# Fitting a nanobody to a glutaredoxin

A glutamate on a helix of Halorhodospira glutaredoxin stands out at this site: three consecutive residues of the starting nanobody form backbone hydrogen bonds with it. All structures and binding effects described here are inferred by computation, not measured.

Target sequence: MSDERPAASPSEDPGEQRRLQRRIDRAVEGLVLYERPWCPFCMRVNLTLRSLGIDLERRDIGQDPQAARELEEQGGKRMVPCLYIPDGGAGQWLYESGDIAAYLSALVEELGPDTREG

Starting nanobody: QLQLVESGGGLVQAGGSMRLSCAASGFILLYPVGWHRQAPGKQRELVAKIGLVSTYYDDSVKGRFTISRDNTKNTVYLQMNSLKVEDTAVYYCAALYRGFGIEEKYWGQGTQVTVSS

A model of the two together, with the target as the first chain:
Amino acid sequence: MSDERPAASPSEDPGEQRRLQRRIDRAVEGLVLYERPWCPFCMRVNLTLRSLGIDLERRDIGQDPQAARELEEQGGKRMVPCLYIPDGGAGQWLYESGDIAAYLSALVEELGPDTREG
Amino acid sequence: QLQLVESGGGLVQAGGSMRLSCAASGFILLYPVGWHRQAPGKQRELVAKIGLVSTYYDDSVKGRFTISRDNTKNTVYLQMNSLKVEDTAVYYCAALYRGFGIEEKYWGQGTQVTVSS
């Protein structure tokens, strides 16, 4: 099915890395990570973000009561980590750190040099 | 966990059109989804794939098949136009999950497409 190519392996060419980073930055516009400090699952997602080169908006529900309300009312439960994914309407609220990592990994892989095979 | 159900197959004359559906019990729209087909006596092959930001088509179907996703119905479609007898196969949808480096692939049960000359 998939070939052996590693997911999201950036080129060693600095110009290619800058172009890849710009594609990543555009692709993650509008994504919002709801999190709080000292949450091990949030830390694991943050490590994934760093390894993938992703910088996205974050909301700390421990310090921002409005973020906690939005998460519970619009997402359906006051649990973190949760990734908000805009879709032109109410958006998608993705819970579970593993699923968040899978979404982000798939996104960056598609932005790599050969996206036709997945 | 994730369950996929294909529908929309059947008998169609060459030159005709058909739309397949792949409905999911989970967040199919958050995963890359592919349509594969298996003709009698042949190996299953990837026909089209819709990712989060891109699409792929096998050369044998480019310009004739279109893959799409409907967020409101949690469904992926394969629109097949200008059908040929060689498109006859069982069509399967599949979703790919890679959580923290662990790869899992989920398959539907398949839907038969038969193109008569």

Numbering runs sequentially along each chain, making that glutamate target E110. The binder meets the target through three loops, CDR1, CDR2 and CDR3. Each step makes replacements in the best binder so far, the working design.

## CDR2 and CDR3 at the edges

What does V53->Y do in CDR2? Predicted affinity falls, so valine stays. Tyrosine keeps the contacts with target E110 and reaches target L111, but binder S54 loses a hydrogen bond to E110. The ring may disturb its neighbour.

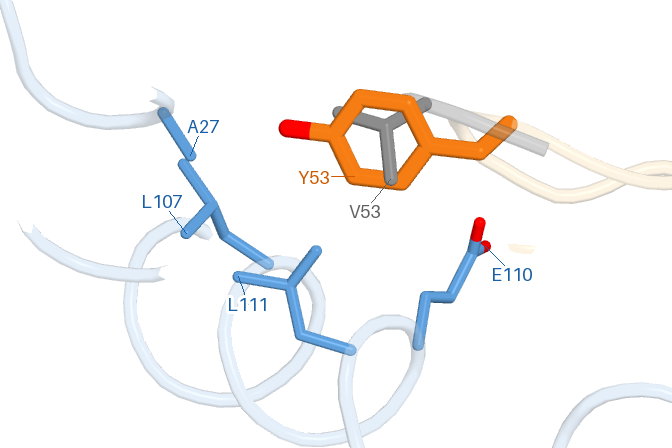
V53->Y near target L107, E110 and L111, with the old side chain gray, the new one orange and target residues blue. In every panel, a dashed line is a polar contact in that particular model; the text goes by what most predictions agree on, which may be fewer bonds.

How does F100->L fare in CDR3? Predicted affinity rises, and leucine enters the working design. Phenylalanine lay against target R44, S97, G98 and A101, whereas leucine touches only A101. The smaller side chain may fit more easily, though the contacts alone do not explain the gain.

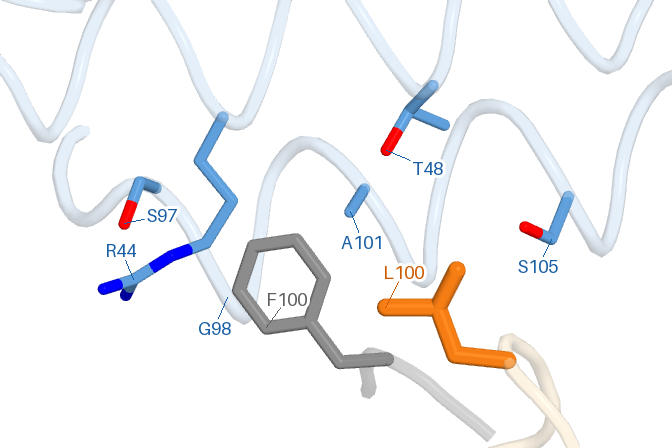
F100->L beside target R44, S97, G98 and A101.

## CDR1 and the strand-helix surface

What follows from L30->Y in CDR1? Predicted affinity falls sharply. Leucine rested against target Q92, while the tyrosine variant has no reliable placement, leaving the cause uncertain.

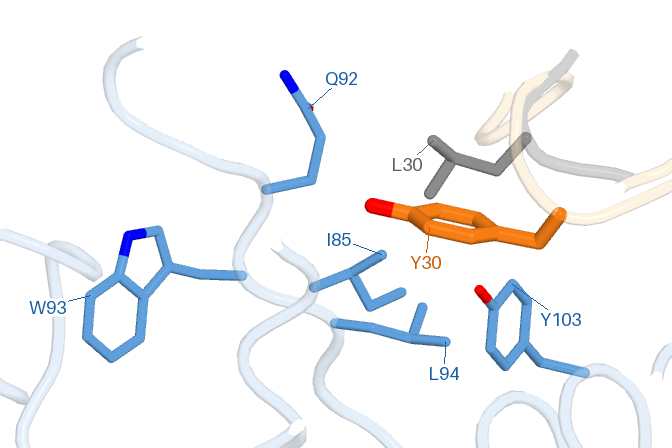
L30->Y near target Q92, L94 and Y103.

And Y31->R with P32->L, further along CDR1? The pair brings a steep fall in predicted affinity. Binder Y31 bonded to the backbone of target D99 and leaned on target A102 and Y103, while binder P32 only grazed the surface. The variant cannot be placed with confidence, and either the lost ring or the lost proline rigidity could matter.

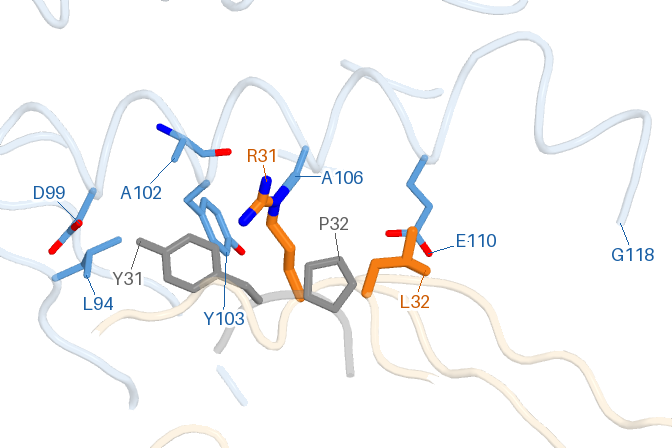
Y31->R and P32->L with target D99, A102, Y103 and A106.

## Around target E110

What happens with S54->R in CDR2? Predicted affinity falls. Arginine keeps the backbone bond to target E110 but loses serine's additional hydrogen bond. CDR1 changes too, with binder Y31 releasing target D99 and A102, so the cost may be partly distant.

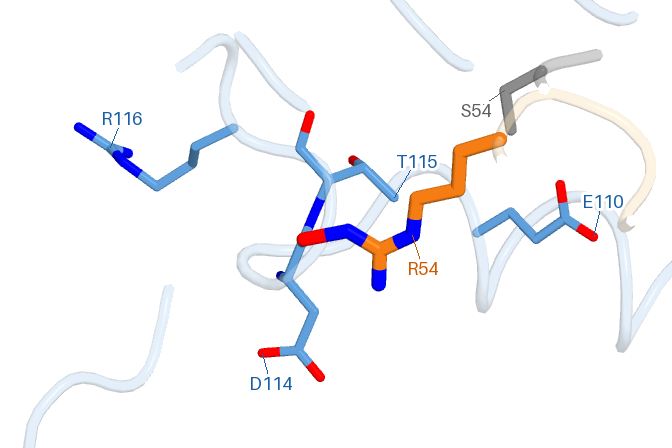
S54->R near target E110, D114 and R116.

How do Y31->N in CDR1 and V53->H in CDR2 combine? Predicted affinity falls a long way, and no dependable binding arrangement emerges. Both replacements put polar groups where side chains had packed, tyrosine against target A102 and Y103, valine against target E110. Their effects cannot be separated.

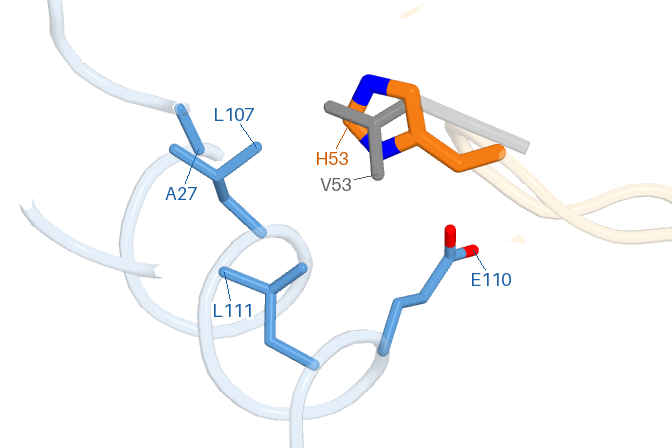
V53->H beside target L107, E110 and L111.

What about L52->W with S54->K, both in CDR2? There is a large fall in predicted affinity. Tryptophan touches target Y103, A106 and L107 as leucine did, and lysine trades serine's extra bond for bonds to the backbone of target E110 and G112. Binder L29 gains contacts while F27, L30 and Y31 lose some, suggesting that the added bulk unsettles CDR1.

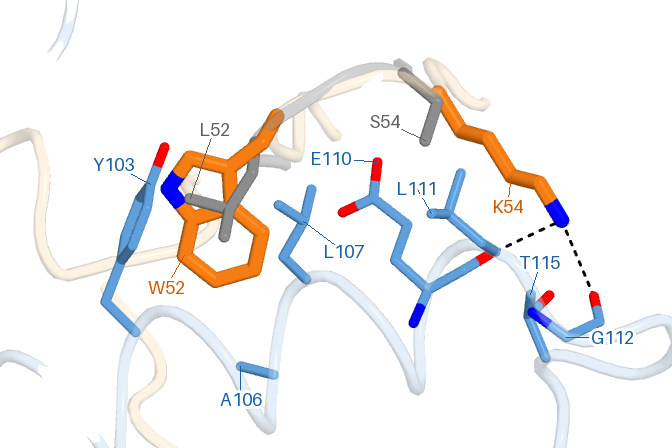
L52->W and S54->K with target Y103, A106, L107 and E110.

## Across the helical face

Where do L30->D in CDR1 and L100->I in CDR3 lead? Predicted affinity falls steeply. The leucines touched target Q92 and A101 respectively, and the variant finds no convincing position. Burying a charge or branching a side chain near the backbone could each be costly.

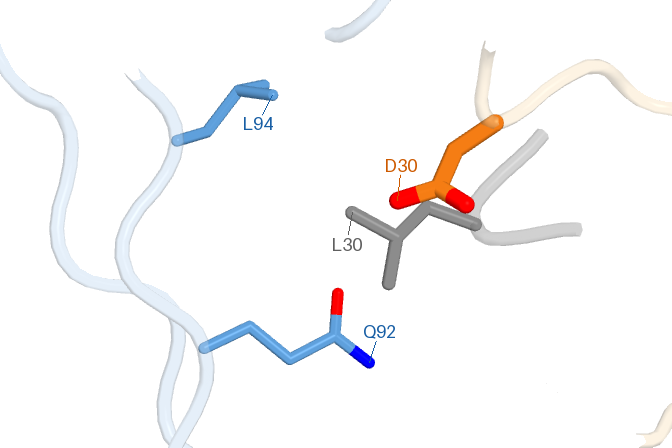
L30->D near target Q92 and L94.

What does R98->Y change in CDR3? Predicted affinity falls. Arginine formed a salt bridge with target E109 and bonded to the backbone of target E117. Tyrosine only rests against target A106 and E109, probably a poor exchange for those polar interactions.

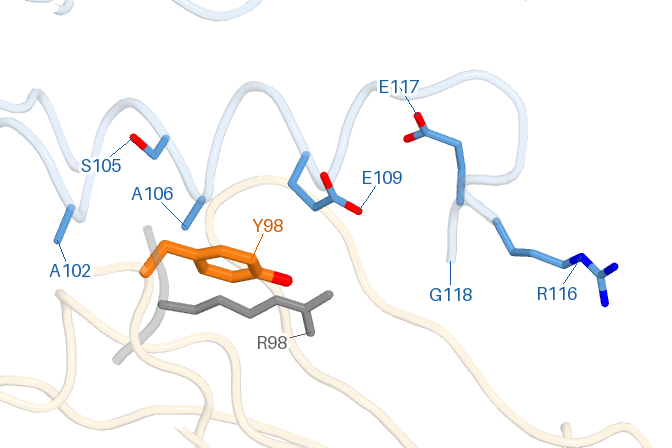
R98->Y among target A106, E109 and E117.

How does the binder take L52->T in CDR2 with L96->M in CDR3? Its predicted affinity falls sharply. Threonine adds a hydrogen bond to target E110 but gives up target A106 and L107, and methionine loses leucine's contact with target G118. Reduced hydrophobic cover is a plausible cause, though neither replacement is isolated.

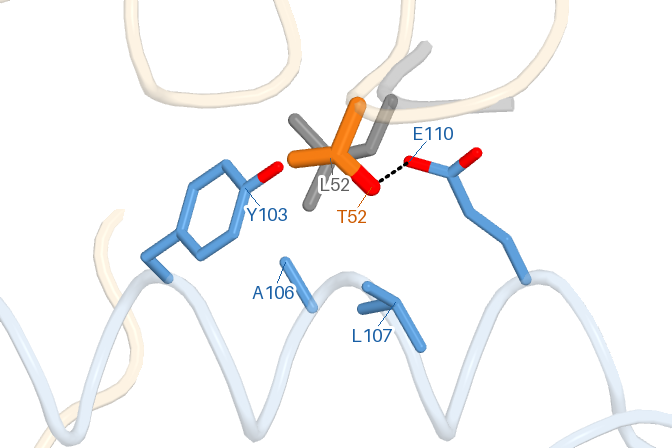
L52->T facing target Y103, A106, L107 and E110.

What comes of L52->D in CDR2 with G99->I in CDR3? Predicted affinity falls heavily, with no trustworthy model of the complex. Aspartate brings charge to the position that covered target Y103, A106 and L107. Isoleucine adds bulk where glycine just brushed target A102, so either could be responsible.

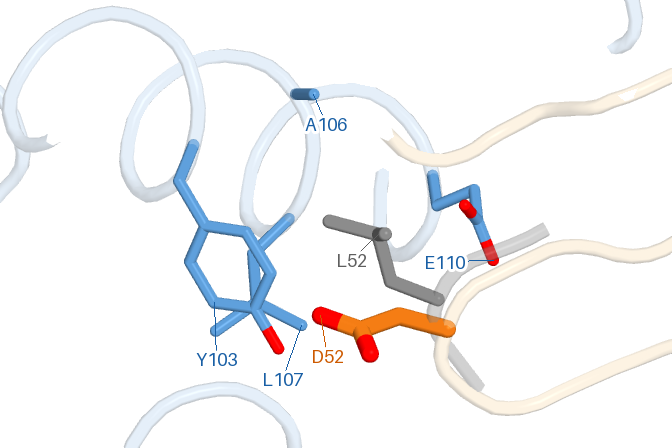
L52->D, laid onto the earlier design's pose, with target Y103, A106 and L107.

## Between target D99 and the tail

What if F27->M, V53->F and Y97->R come together, one in each loop? Predicted affinity falls. Methionine keeps target L94 and adds Q92, while phenylalanine adds target A27, L107 and L111. Arginine forms a salt bridge with target D99 but gives up tyrosine's hydrogen bonds and packing, and binder Y31 also loses contacts. These losses may outweigh the gains.

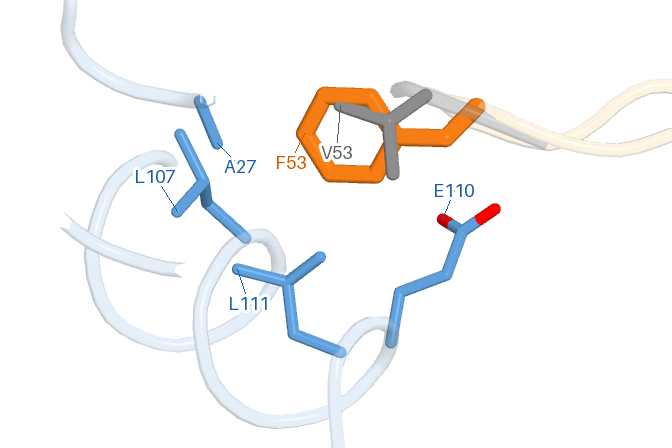
V53->F with target A27, L107, E110 and L111.

What is the effect of Y56->T in CDR2? Predicted affinity is essentially unchanged, and tyrosine stays. Threonine loses the ring's contact with target E117, which suggests that this contact with the tail contributes little.

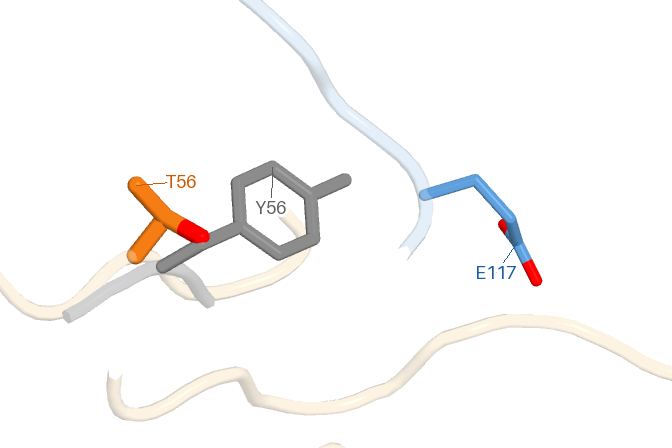
Y56->T beside target E117.

How do L30->Y, S54->R and Y97->F behave together across the three loops? Predicted affinity rises, and all three join the working design. The binder shifts, and its Y30 hydrogen bonds to target D99 and lies against target A102 and Y103, a surface that binder Y31 vacates. Binder F97 gives up tyrosine's hydrogen bonds and covers target A102 and A106, small nonpolar residues that suit a plain ring. Binder R54 lies along target E110 and L111, despite the nearby positive charge of target R23.

Both L30->Y and S54->R lowered predicted affinity alone. The shifted pose may be what accommodates them, but Y97->F is never tried alone, so the credit belongs to the combination.

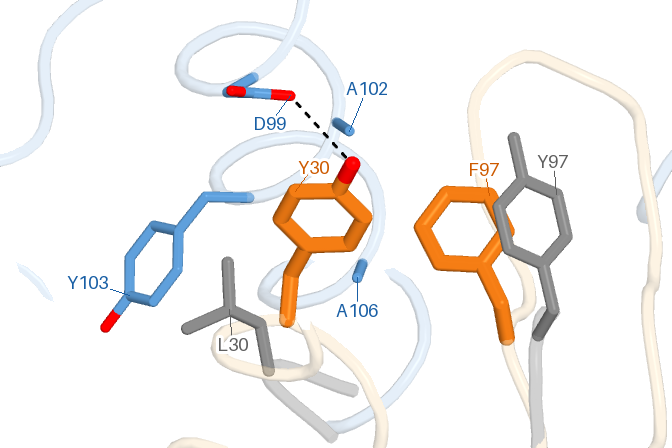
L30->Y and Y97->F with target D99, A102, Y103 and A106, the old binder laid onto the new pose.

## Around target L107 and L94

What results from V53->N in CDR2 with I102->L in CDR3? Predicted affinity falls sharply. Asparagine loses valine's contact with target L107, the pose moves, and binder Y30 releases target D99. Binder position 102 has no lasting contact before or after, so the polar asparagine is the likelier cause, though this is unproven.

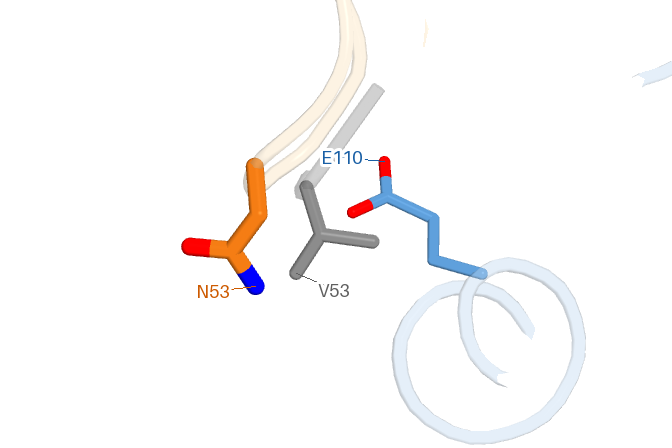
V53->N beside target E110, the old binder laid onto the new pose.

And F27->W and L29->T in CDR1, with G51->A in CDR2? A large fall in predicted affinity follows, and the binder's placement becomes uncertain. Binder F27 and L29 both touched target L94, while the glycine skimmed target E110. A larger ring, a more polar side chain or an added methyl could each spoil the fit.

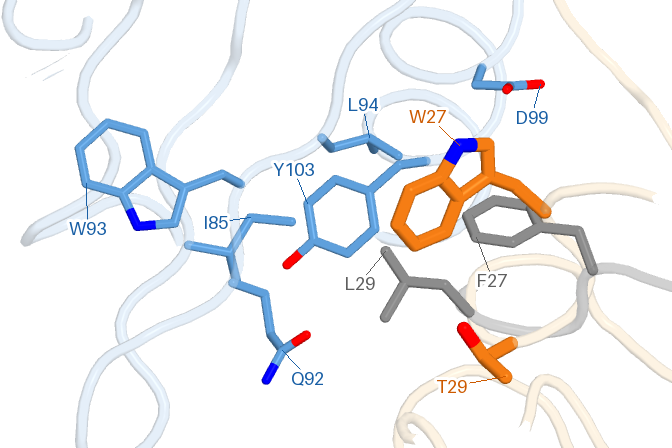
F27->W and L29->T near target L94, D99 and Y103.

What do L29->I and P32->T bring to CDR1? Predicted affinity rises, and both are kept. Isoleucine retains target L94 and Y103 and adds target I85 and Q92, while threonine, like proline, hardly reaches target E110. Broader packing on the strands may explain the gain, although removing proline could also help the loop settle.

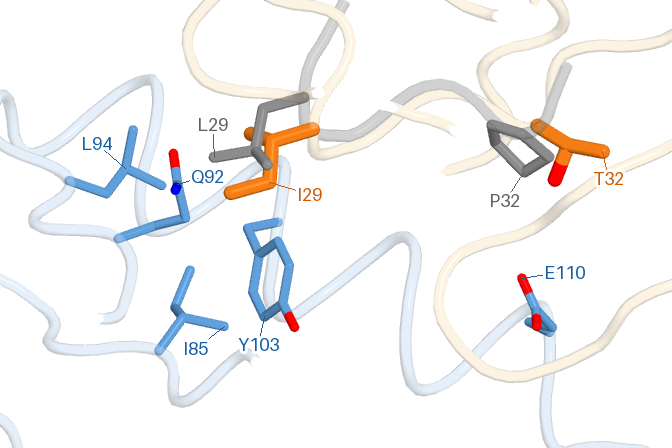
L29->I and P32->T with target I85, Q92, L94, Y103 and E110.

## The whole interface

The best design carries L29->I, L30->Y, P32->T, S54->R, Y97->F and F100->L. Its predicted affinity is far above that of the start, and its interface is modelled with confidence.

Final sequence: QLQLVESGGGLVQAGGSMRLSCAASGFIIYYTVGWHRQAPGKQRELVAKIGLVRTYYDDSVKGRFTISRDNTKNTVYLQMNSLKVEDTAVYYCAALFRGLGIEEKYWGQGTQVTVSS

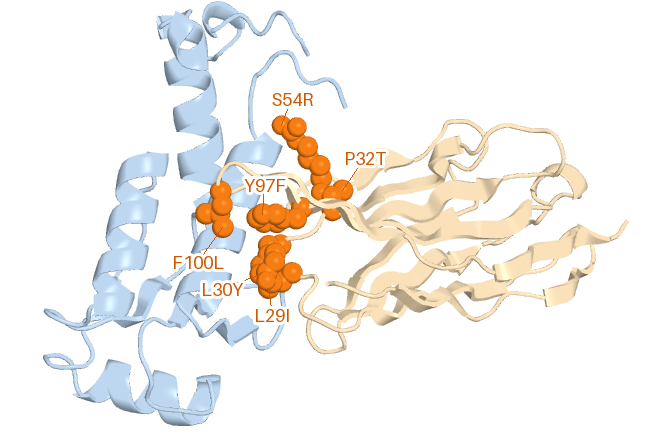
The final complex, with the target pale blue, the binder pale orange and side chains that differ from the start as orange spheres.

The predictions favor hydrophobic cover held in place by a few hydrogen bonds. In CDR1, that means F27 and I29 over target L94, with Y30 bonding to target D99. In CDR2, it means moderately sized nonpolar residues, L52 and V53, against target L107, while binder positions 52 to 54 keep their backbone bonds to target E110. In CDR3, F97 and L100 cover the target's helical alanines. Arginine is favored over tyrosine at binder position 98, although in the final model it packs against target E109 without the earlier salt bridge.

The predictions disfavor variants with polar or bulky residues at binder positions 52 and 53, though most of that evidence comes from combined replacements. They favor binder Y30 and R54 together with F97, and neither as a lone replacement. Extra contacts are best avoided when they cost neighbouring residues their fit.